Side-chain swaps in a minibinder against a DUF1643 domain-containing protein

The binder covered a surface made up of an exposed strand, a neighboring helix and a proline-rich loop on a DUF1643 domain-containing protein from Actinomycetes. All complexes described here were modeled, and every binding outcome is a prediction drawn from them rather than a measurement.

Target sequence: MQASDQRILCAILLNPPLRPAEATISHRNLIVALPLTGCSRLKIANLVDLPSKDQVELASLEVTEQDLARSRPLLSAAIEDADEVLFAWGTKKLAGTSGRLLDEQAKWMRSLVKPSQRVWMVGGTPRHPSRWRQFVGPEKQRVTGPTFEARLAKVLTNHDLNGPCQEALGNQPVIPMSRRP

Starting binder, 72 residues: PEEEEEEEVFILIFKTPKGNYIIVRIRRRGNYVVEIELLKRLRRRNGSDFPYFEAESDDDDSFEFVIIELPQ

Here is the predicted structure of the unmutated complex.
Amino acid sequence: MQASDQRILCAILLNPPLRPAEATISHRNLIVALPLTGCSRLKIANLVDLPSKDQVELASLEVTEQDLARSRPLLSAAIEDADEVLFAWGTKKLAGTSGRLLDEQAKWMRSLVKPSQRVWMVGGTPRHPSRWRQFVGPEKQRVTGPTFEARLAKVLTNHDLNGPCQEALGNQPVIPMSRRP
Amino acid sequence: PEEEEEEEVFILIFKTPKGNYIIVRIRRRGNYVVEIELLKRLRRRNGSDFPYFEAESDDDDSFEFVIIELPQ
């Protein structure tokens, strides 16, 4: 009966900042999204414990297994505590070993998501919160609405990652079964 | 390397596009925010702005109270 009170959203971002920050564009956008998921508490966890000034600098750094290993206990704890999960580590692919290791880390993190947890994404991909305003900007005409919140609500959707066959079997829509009451 | 992870807690006020205010508690460990909690939502009153918090990170200029606007 207390499922709606103090529900926790865990947002998975890419990496920590190099300098202290508490009200960035990303944080402001996450604050807008938080109640749209039905949550009032937000926990932020990173895929990799490797601070950088921005995502461009991260692309030039070499991600090591040790950087990833440091994040795993924090990711596990944050996901375990959460009622909902938001995938938001960015869609930019890093080249080489760093990209491969981050892809593997994301796969491992996804395996921690429980069937009881809904997974949210903006625009169907783990879009980084710093890009959400651009994605739903009124000049893009991708989404209509009078405010950023109204437009974001239309593309912030939940996804079932624990379905029976997400990639290999091609378990396609069950249209015939759905119309057979 | 015995660096304790210090946690700092901030109360910040954000103004919505409709003129309402949202009060949040932000918990930061080291350089990154680890938790944000919605504490309260206040309706805008006619003719009033909510005077509040110094928020150094949003603005290079320091001042005693800052209301941070959420995206329109």
């Amino acid at each position: 009966m207390q499922a709606s009170d103090q529900r926790i959203l865990c947002a998975i971002l890419l990496n920590p900042p190099l300098r202290p920050a508490e009200a960035t564009i990303s944080h402001r956008n996450l604050i807008v999204a938080l109640p749209l998921t039905g949550c009032s508490r937000l926990k932020i966890a990173n895929l990799v414990d490797l601070p950088s000034k921005d995502q461009v600098e991260l692309a030039s750094l070499e991600v090591t297994e040790q950087d990833l290993a440091r994040s795993r206990p924090l990711l596990s704890a944050a996901i375990e505590d959460a009622d909902e999960v938001l995938f938001a580590w960015g869609t930019k692919k890093l080249a080489g070993t760093s990209g491969r290791l981050l892809d593997e880390q994301a796969k491992w993190m996804r395996s921690l998501v429980k069937p009881s947890q809904r997974v949210w994404m903006v625009g169907g991909t783990p879009r980084h919160p710093s890009r959400w305003r651009q994605f739903v900007g009124p000049e893009k005409q991708r989404v209509t609405g009078p405010t950023f919140e109204a437009r974001l609500a239309k593309v912030l959707t939940n996804h079932d990652l624990n379905g029976p066959c997400q990639e290999a079997l091609g378990n396609q829509p069950v249209i015939p079964m759905s119309r057979r009451p | 390397p015995e660096e304790e992870e210090e946690e700092e807690v901030f109360i910040l006020i954000f103004k919505t596009p409709k003129g309402n205010y949202i009060i949040v508690r932000i918990r930061r460990r080291g350089n990154y925010v680890v938790e944000i909690e919605l504490l309260k939502r206040l309706r805008r009153r006619n003719g009033s702005d909510f005077p509040y918090f110094e928020a150094e990170s949003d603005d290079d200029d320091s001042f005693e109270f800052v209301i941070i606007e959420l995206p329109q």

At the start, the binder's third strand paired through its backbone with target S40, L42 and I44. Each round was compared with the working design, the best one up to that point. Swaps always refer to binder residues.

Round 1 combined V33K, E69R and L70I. V33 had rested against target E22, H27 and I44, L70 had lain on target R28 and V32, and E69 had only grazed target R28. Predicted binding was greatly reduced, and the swaps were dropped. The variant could not be placed reliably on the target. A long, charged lysine may have been a poor fit for the space that held valine, although the other swaps could also have been responsible.

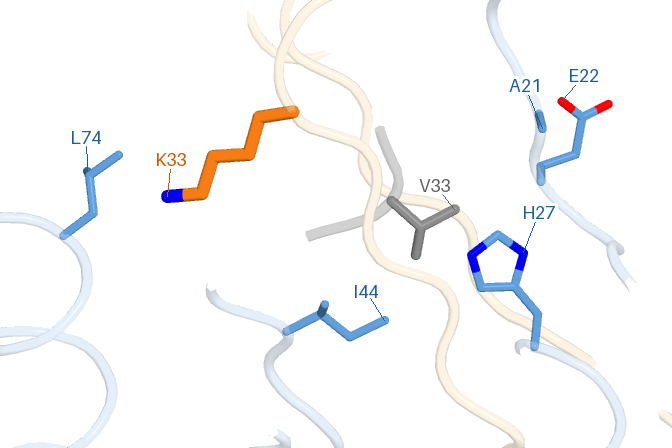
V33K overlaid on the earlier pose near target E22, H27 and I44, with the old side chain gray, the new one orange and target residues blue. In every panel, a dashed line is a polar contact in that particular model; the discussion ignores those that don't recur across predictions.

Round 2 brought F14M, I36V and E37K. F14 had touched target A23 and I31, I36 had met target I31 and L42 within the strand pairing, and E37 had lain along target R41. The result was a large reduction in predicted binding, so the starting design stayed. Again no dependable pose emerged. Plausibly, the first two swaps thinned the hydrophobic cover over target I31, while the lysine set a positive charge beside an arginine.

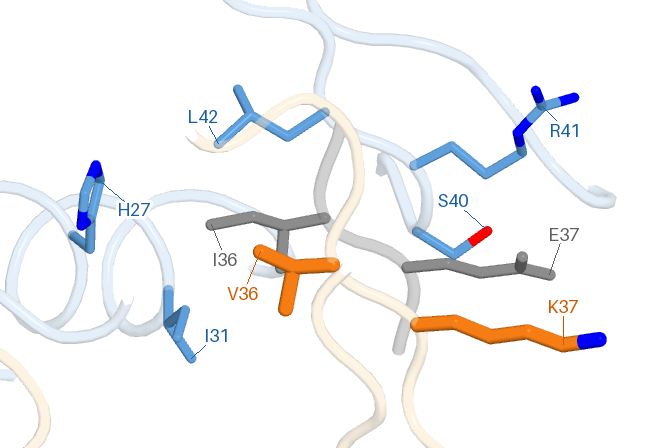
I36V and E37K overlaid on the earlier pose, with target H27, I31, S40, R41 and L42.

In round 3 the swaps were I26V, E56K and I68V. I26 had leaned on target E22, I68 had brushed target A23 and R28, and E56 had no lasting contact. Predicted binding was essentially unchanged, and none was adopted. Neither valine held a contact, and K56 just reached target P146 and T147. The binder shifted, forming a salt bridge from its R41 to target E149 while its L70 left the target helix. Gains and losses may have canceled.

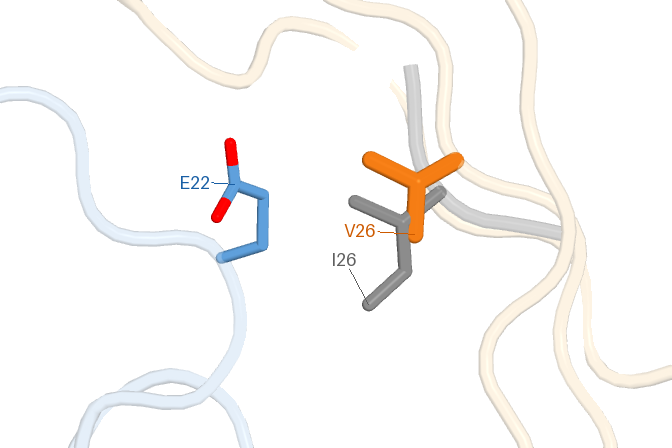
I26V and target E22.

Round 4 paired E37S with Q72L. E37 had lain against target R41, and the backbone of Q72 had hydrogen-bonded to that of target F148. The pair reduced predicted binding and was set aside. S37 only skimmed target S40 and R41, and L72 sat loosely near target F148 without the hydrogen bond. Binder R28 also lost its salt bridge to target E22, and binder N31 its bond to target L18. Removing an acid from beside target R41 may have contributed.

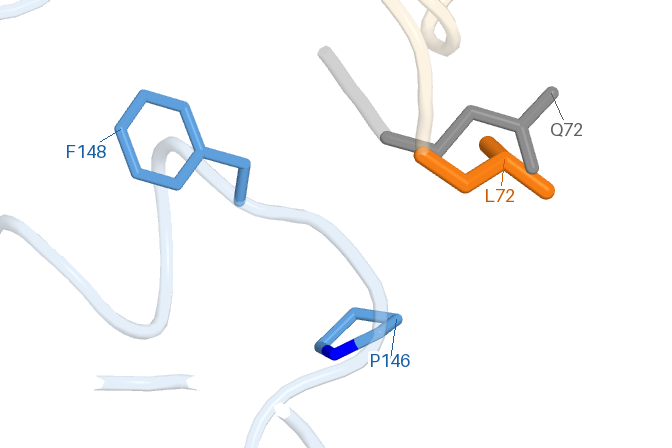
Q72L with target P146 and F148.

Round 5 introduced Y32N, V34T and D60P. Y32 had covered target P16 and P17, V34 had paired backbones with target I44, and D60 had made no stable contact. Predicted binding improved, and this variant became the working design. N32 touched only target P16, T34 preserved the pairing, and P60 stayed off the target. These contacts did not explain the gain. Threonine suits an exposed strand and proline can stiffen a loop, so the binder's own structure may have benefited.

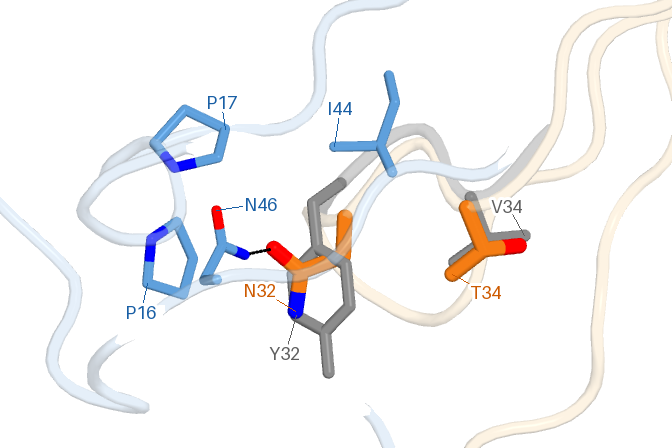
Y32N and V34T with target P16, P17, I44 and N46.

Round 6 tested N32Q, E37D and F63W. N32 had touched target P16 and E37 target R41, whereas F63 had no persistent partner. Together they improved predicted binding, and all were carried forward. The longer Q32 hydrogen-bonded to target N46, D37 formed a salt bridge with target R41, and W63 settled on target R28, I31 and V32. As the pose shifted, binder D59 paired with target R133, and binder P60 met target F148 and made a backbone hydrogen bond to target R28. The broad tryptophan ring probably helped anchor this loop on the helix, but no swap was tested alone.

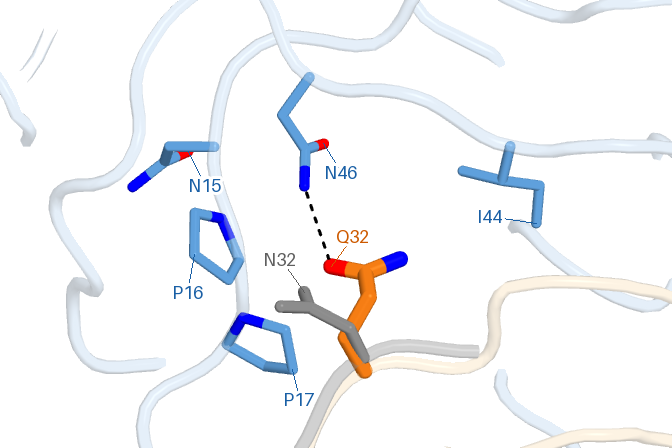
N32Q with target N15, P16, P17, I44 and N46.

Round 7 made the swaps N31E, L38S and F65L. N31 had lain along target P17 to P20 and hydrogen-bonded to the backbone of target L18. L38 had touched target P35 and paired with target S40, and F65 had rested on target A23. Predicted binding was sharply reduced, and the variant was discarded. E31 merely grazed target P51, S38 lost the strand pairing, and L65 made no lasting contact. The salt bridge to target E22 and the bond to target N46 also disappeared. Both ends of the binder's pairing strand seemed to have loosened.

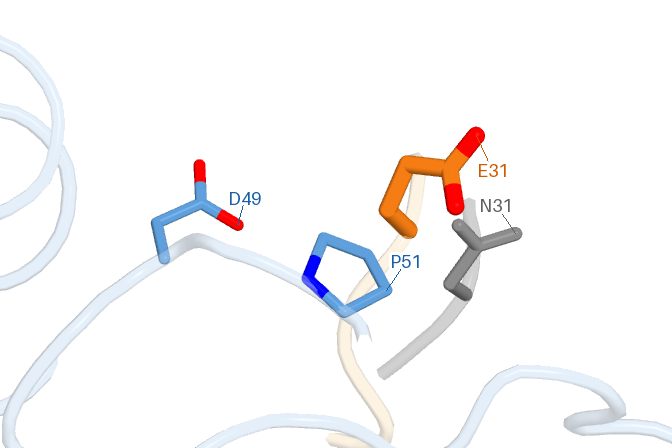
N31E near target D49 and P51, with the old binder overlaid on the new pose.

Round 8 comprised N31D, F53Q and P60A. N31 had held the proline-rich target loop, F53 had brushed target E149, and P60 had engaged target R28 and F148. With these swaps predicted binding was reduced, so the working design stood. D31 kept only target P20, Q53 had no partner, and A60 still touched target R28 but lost the hydrogen bond and target F148. An aspartate side chain cannot normally donate a hydrogen bond as asparagine can, and alanine lacks proline's rigidity. Either difference could have mattered.

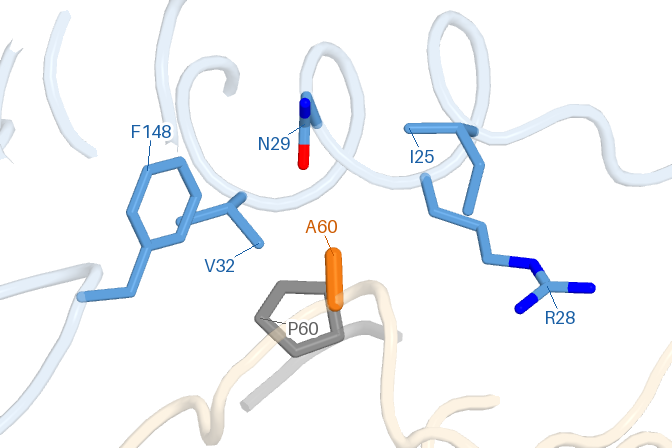
P60A with target I25, R28, N29, V32 and F148.

Round 9 changed one residue, L42V, at a strand position with no regular target contact. Predicted binding was improved, and the valine entered the working design. It did not touch the target either. Binder E54 moved against target E149, a meeting of like charges that hardly accounted for the gain. Valine favors strands more than leucine does and may have steadied the binder's sheet.

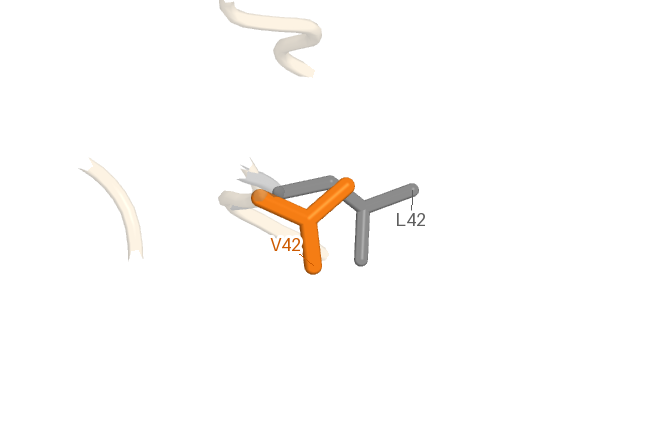
L42V, with no target residue near enough to be drawn.

Round 10 tried F65P alone, replacing a ring that had rested on target A23. Predicted binding stayed about level, and the phenylalanine was retained. P65 made no sustained contact, which suggested that this touch on target A23 was dispensable. It also made F65L a less likely cause of the loss in round 7.

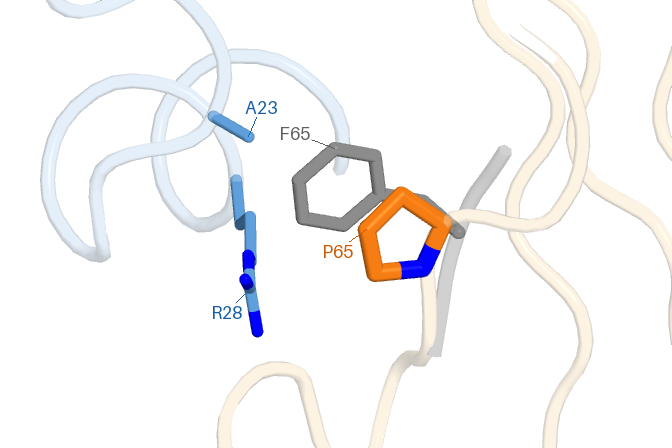
F65P with target A23 and R28.

Round 11 joined L12V, F14I and I36L. L12 had touched target E22, F14 had spanned target A23, R28 and I31, and I36 had sat among target H27, I31 and L42. A reduction in predicted binding followed, and the swaps were not kept. V12 lost its contact, I14 only skimmed target I31, and L36 kept the strand pairing but left target H27. Binder V24 also came away from target I31. Although every replacement was hydrophobic, their sizes and shapes apparently fitted this patch less well.

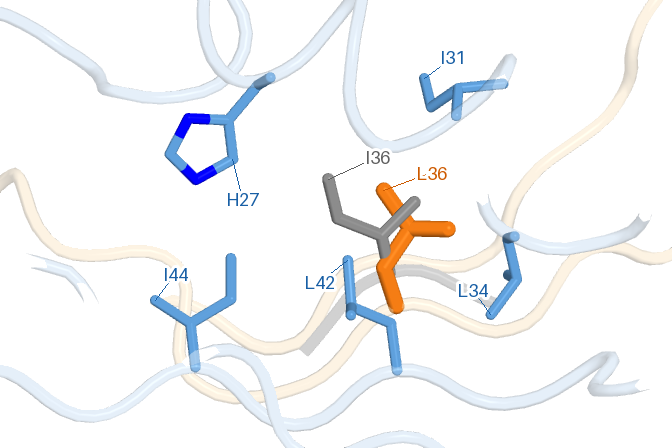
I36L with target H27, I31, L34, L42 and I44.

Round 12 applied V33Q, R41K and W63L. V33 had touched target E22 and H27, binder R41 had formed a salt bridge with target E149, and W63 had lain across target R28, I31 and V32. Predicted binding was much reduced, leaving the working design in place. The pose moved, Q33 ended up against target L74, and neither K41 nor L63 held the target. The links to target E22 and L18 were lost too. As in round 1, a long polar residue at binder position 33 accompanied a large loss, though losing the tryptophan or the salt bridge could also explain it.

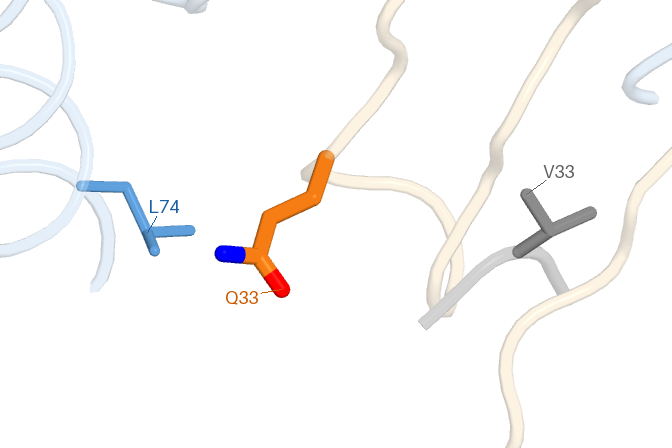
V33Q near target L74, with the old binder overlaid on the new pose.

Round 13 examined N31L on its own. The asparagine had touched target P17, R19 and P20 and bonded to the backbone of target L18. There was no appreciable change in predicted binding, and N31 stayed. Leucine lay against target R19 and P20 without the hydrogen bond. That bond therefore appeared replaceable, perhaps by hydrophobic contact. If position 31 contributed to the losses in rounds 7 and 8, the added negative charge was a likelier cause than the missing bond.

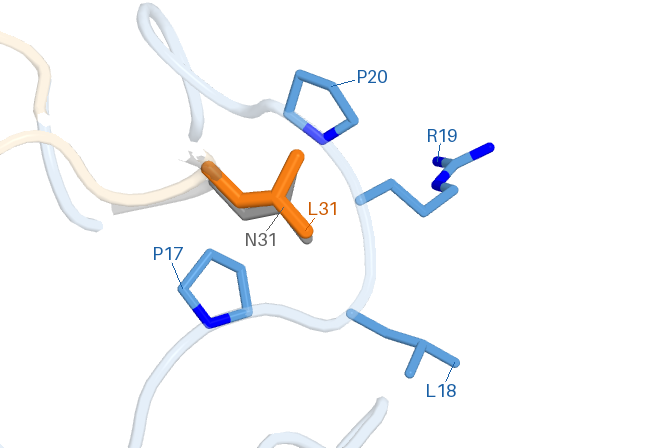
N31L with target P17, L18, R19 and P20.

Round 14 returned to I26V and I68V, this time without E56K. In the working design, I26 only grazed target E22 and I68 had no lasting contact. The two swaps improved predicted binding and were adopted. Neither valine engaged the target, but hydrogen bonds appeared from binder Y52 to target E149, and from binder S57 and the backbone of binder E54 to target T147. The smaller side chains may have let this loop settle differently. Their neutral showing in round 3 could have reflected either E56K or the earlier binder sequence.

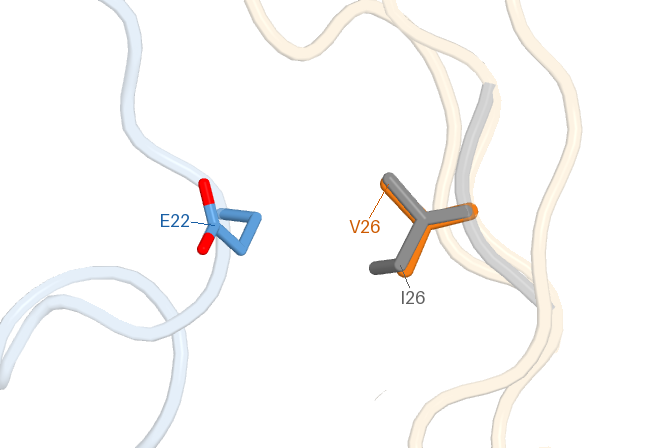
I26V beside target E22.

Round 15 combined F14L, R28K and S62E. F14 had spanned target A23, R28 and I31, binder R28 had formed a salt bridge with target E22, and S62 had no regular partner. Predicted binding was reduced by a wide margin, and the swaps were rejected. K28 preserved the salt bridge and E62 stayed off the target, but L14 scarcely reached target A23 and I31. Binder E54 also lost its bond to target T147. The missing aromatic ring was a plausible cause, since methionine and isoleucine at this position had also accompanied losses, though always alongside other swaps.

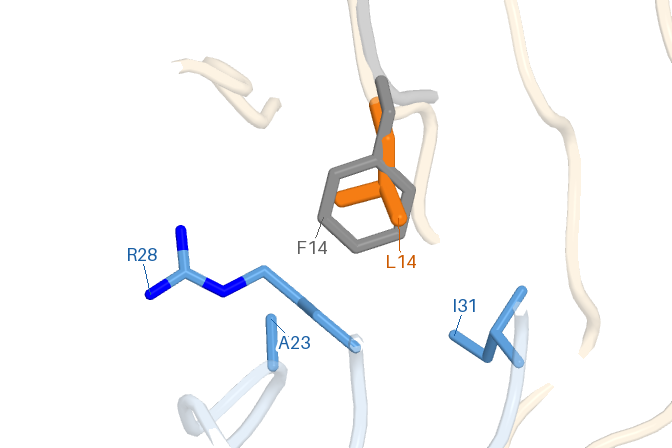
F14L with target A23, R28 and I31.

The best design overall was that of round 14, which differed from the start by I26V, Y32Q, V34T, E37D, L42V, D60P, F63W and I68V. Its predicted binding was greatly improved over the start, and its interface was modeled with confidence.

Final binder: PEEEEEEEVFILIFKTPKGNYIIVRVRRRGNQVTEIDLLKRVRRRNGSDFPYFEAESDDPDSWEFVIVELPQ

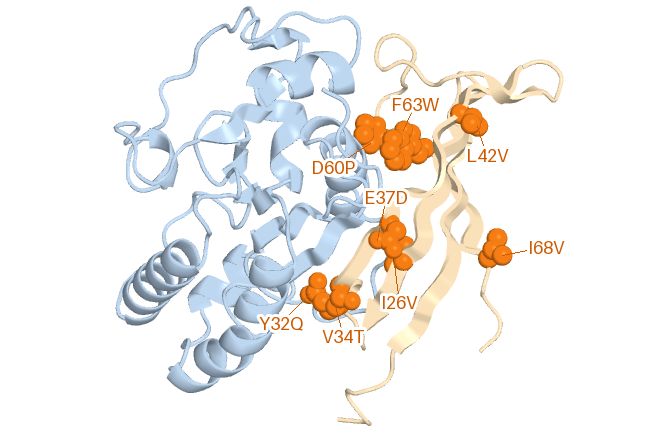
The whole final complex, with the target pale blue, the binder pale orange and side chains that differ from the start as orange spheres.

Overall, the predictions favored a binder strand whose positions 34, 36 and 38 paired with target I44, L42 and S40. They favored hydrophobic cover over the helix around target I31, supplied by binder F14, I36 and W63, with compact V33 against target H27 and L38 on target P35. Around this core, the preferred design offered complementary charges: binder R28 for target E22, binder D37 for target R41, binder R41 for target E149, and binder D59 and D61 for target R133. Binder Q32 reached target N46, binder P60 lay on target R28 and F148, and binder Y52 and S57 bonded to target E149 and T147. Binder position 31 accepted asparagine or leucine, the ring at 65 was dispensable, and valines away from the interface were favored at 42 and, as a pair, at 26 and 68.

The predictions disfavored variants with nonaromatic residues at binder positions 14 or 63, long polar residues at 33, acids at 31, replacements for isoleucine at 36, no acid at 37, or serine at 38. Each of these was tested only in combination, so they are best read as cautions rather than isolated effects.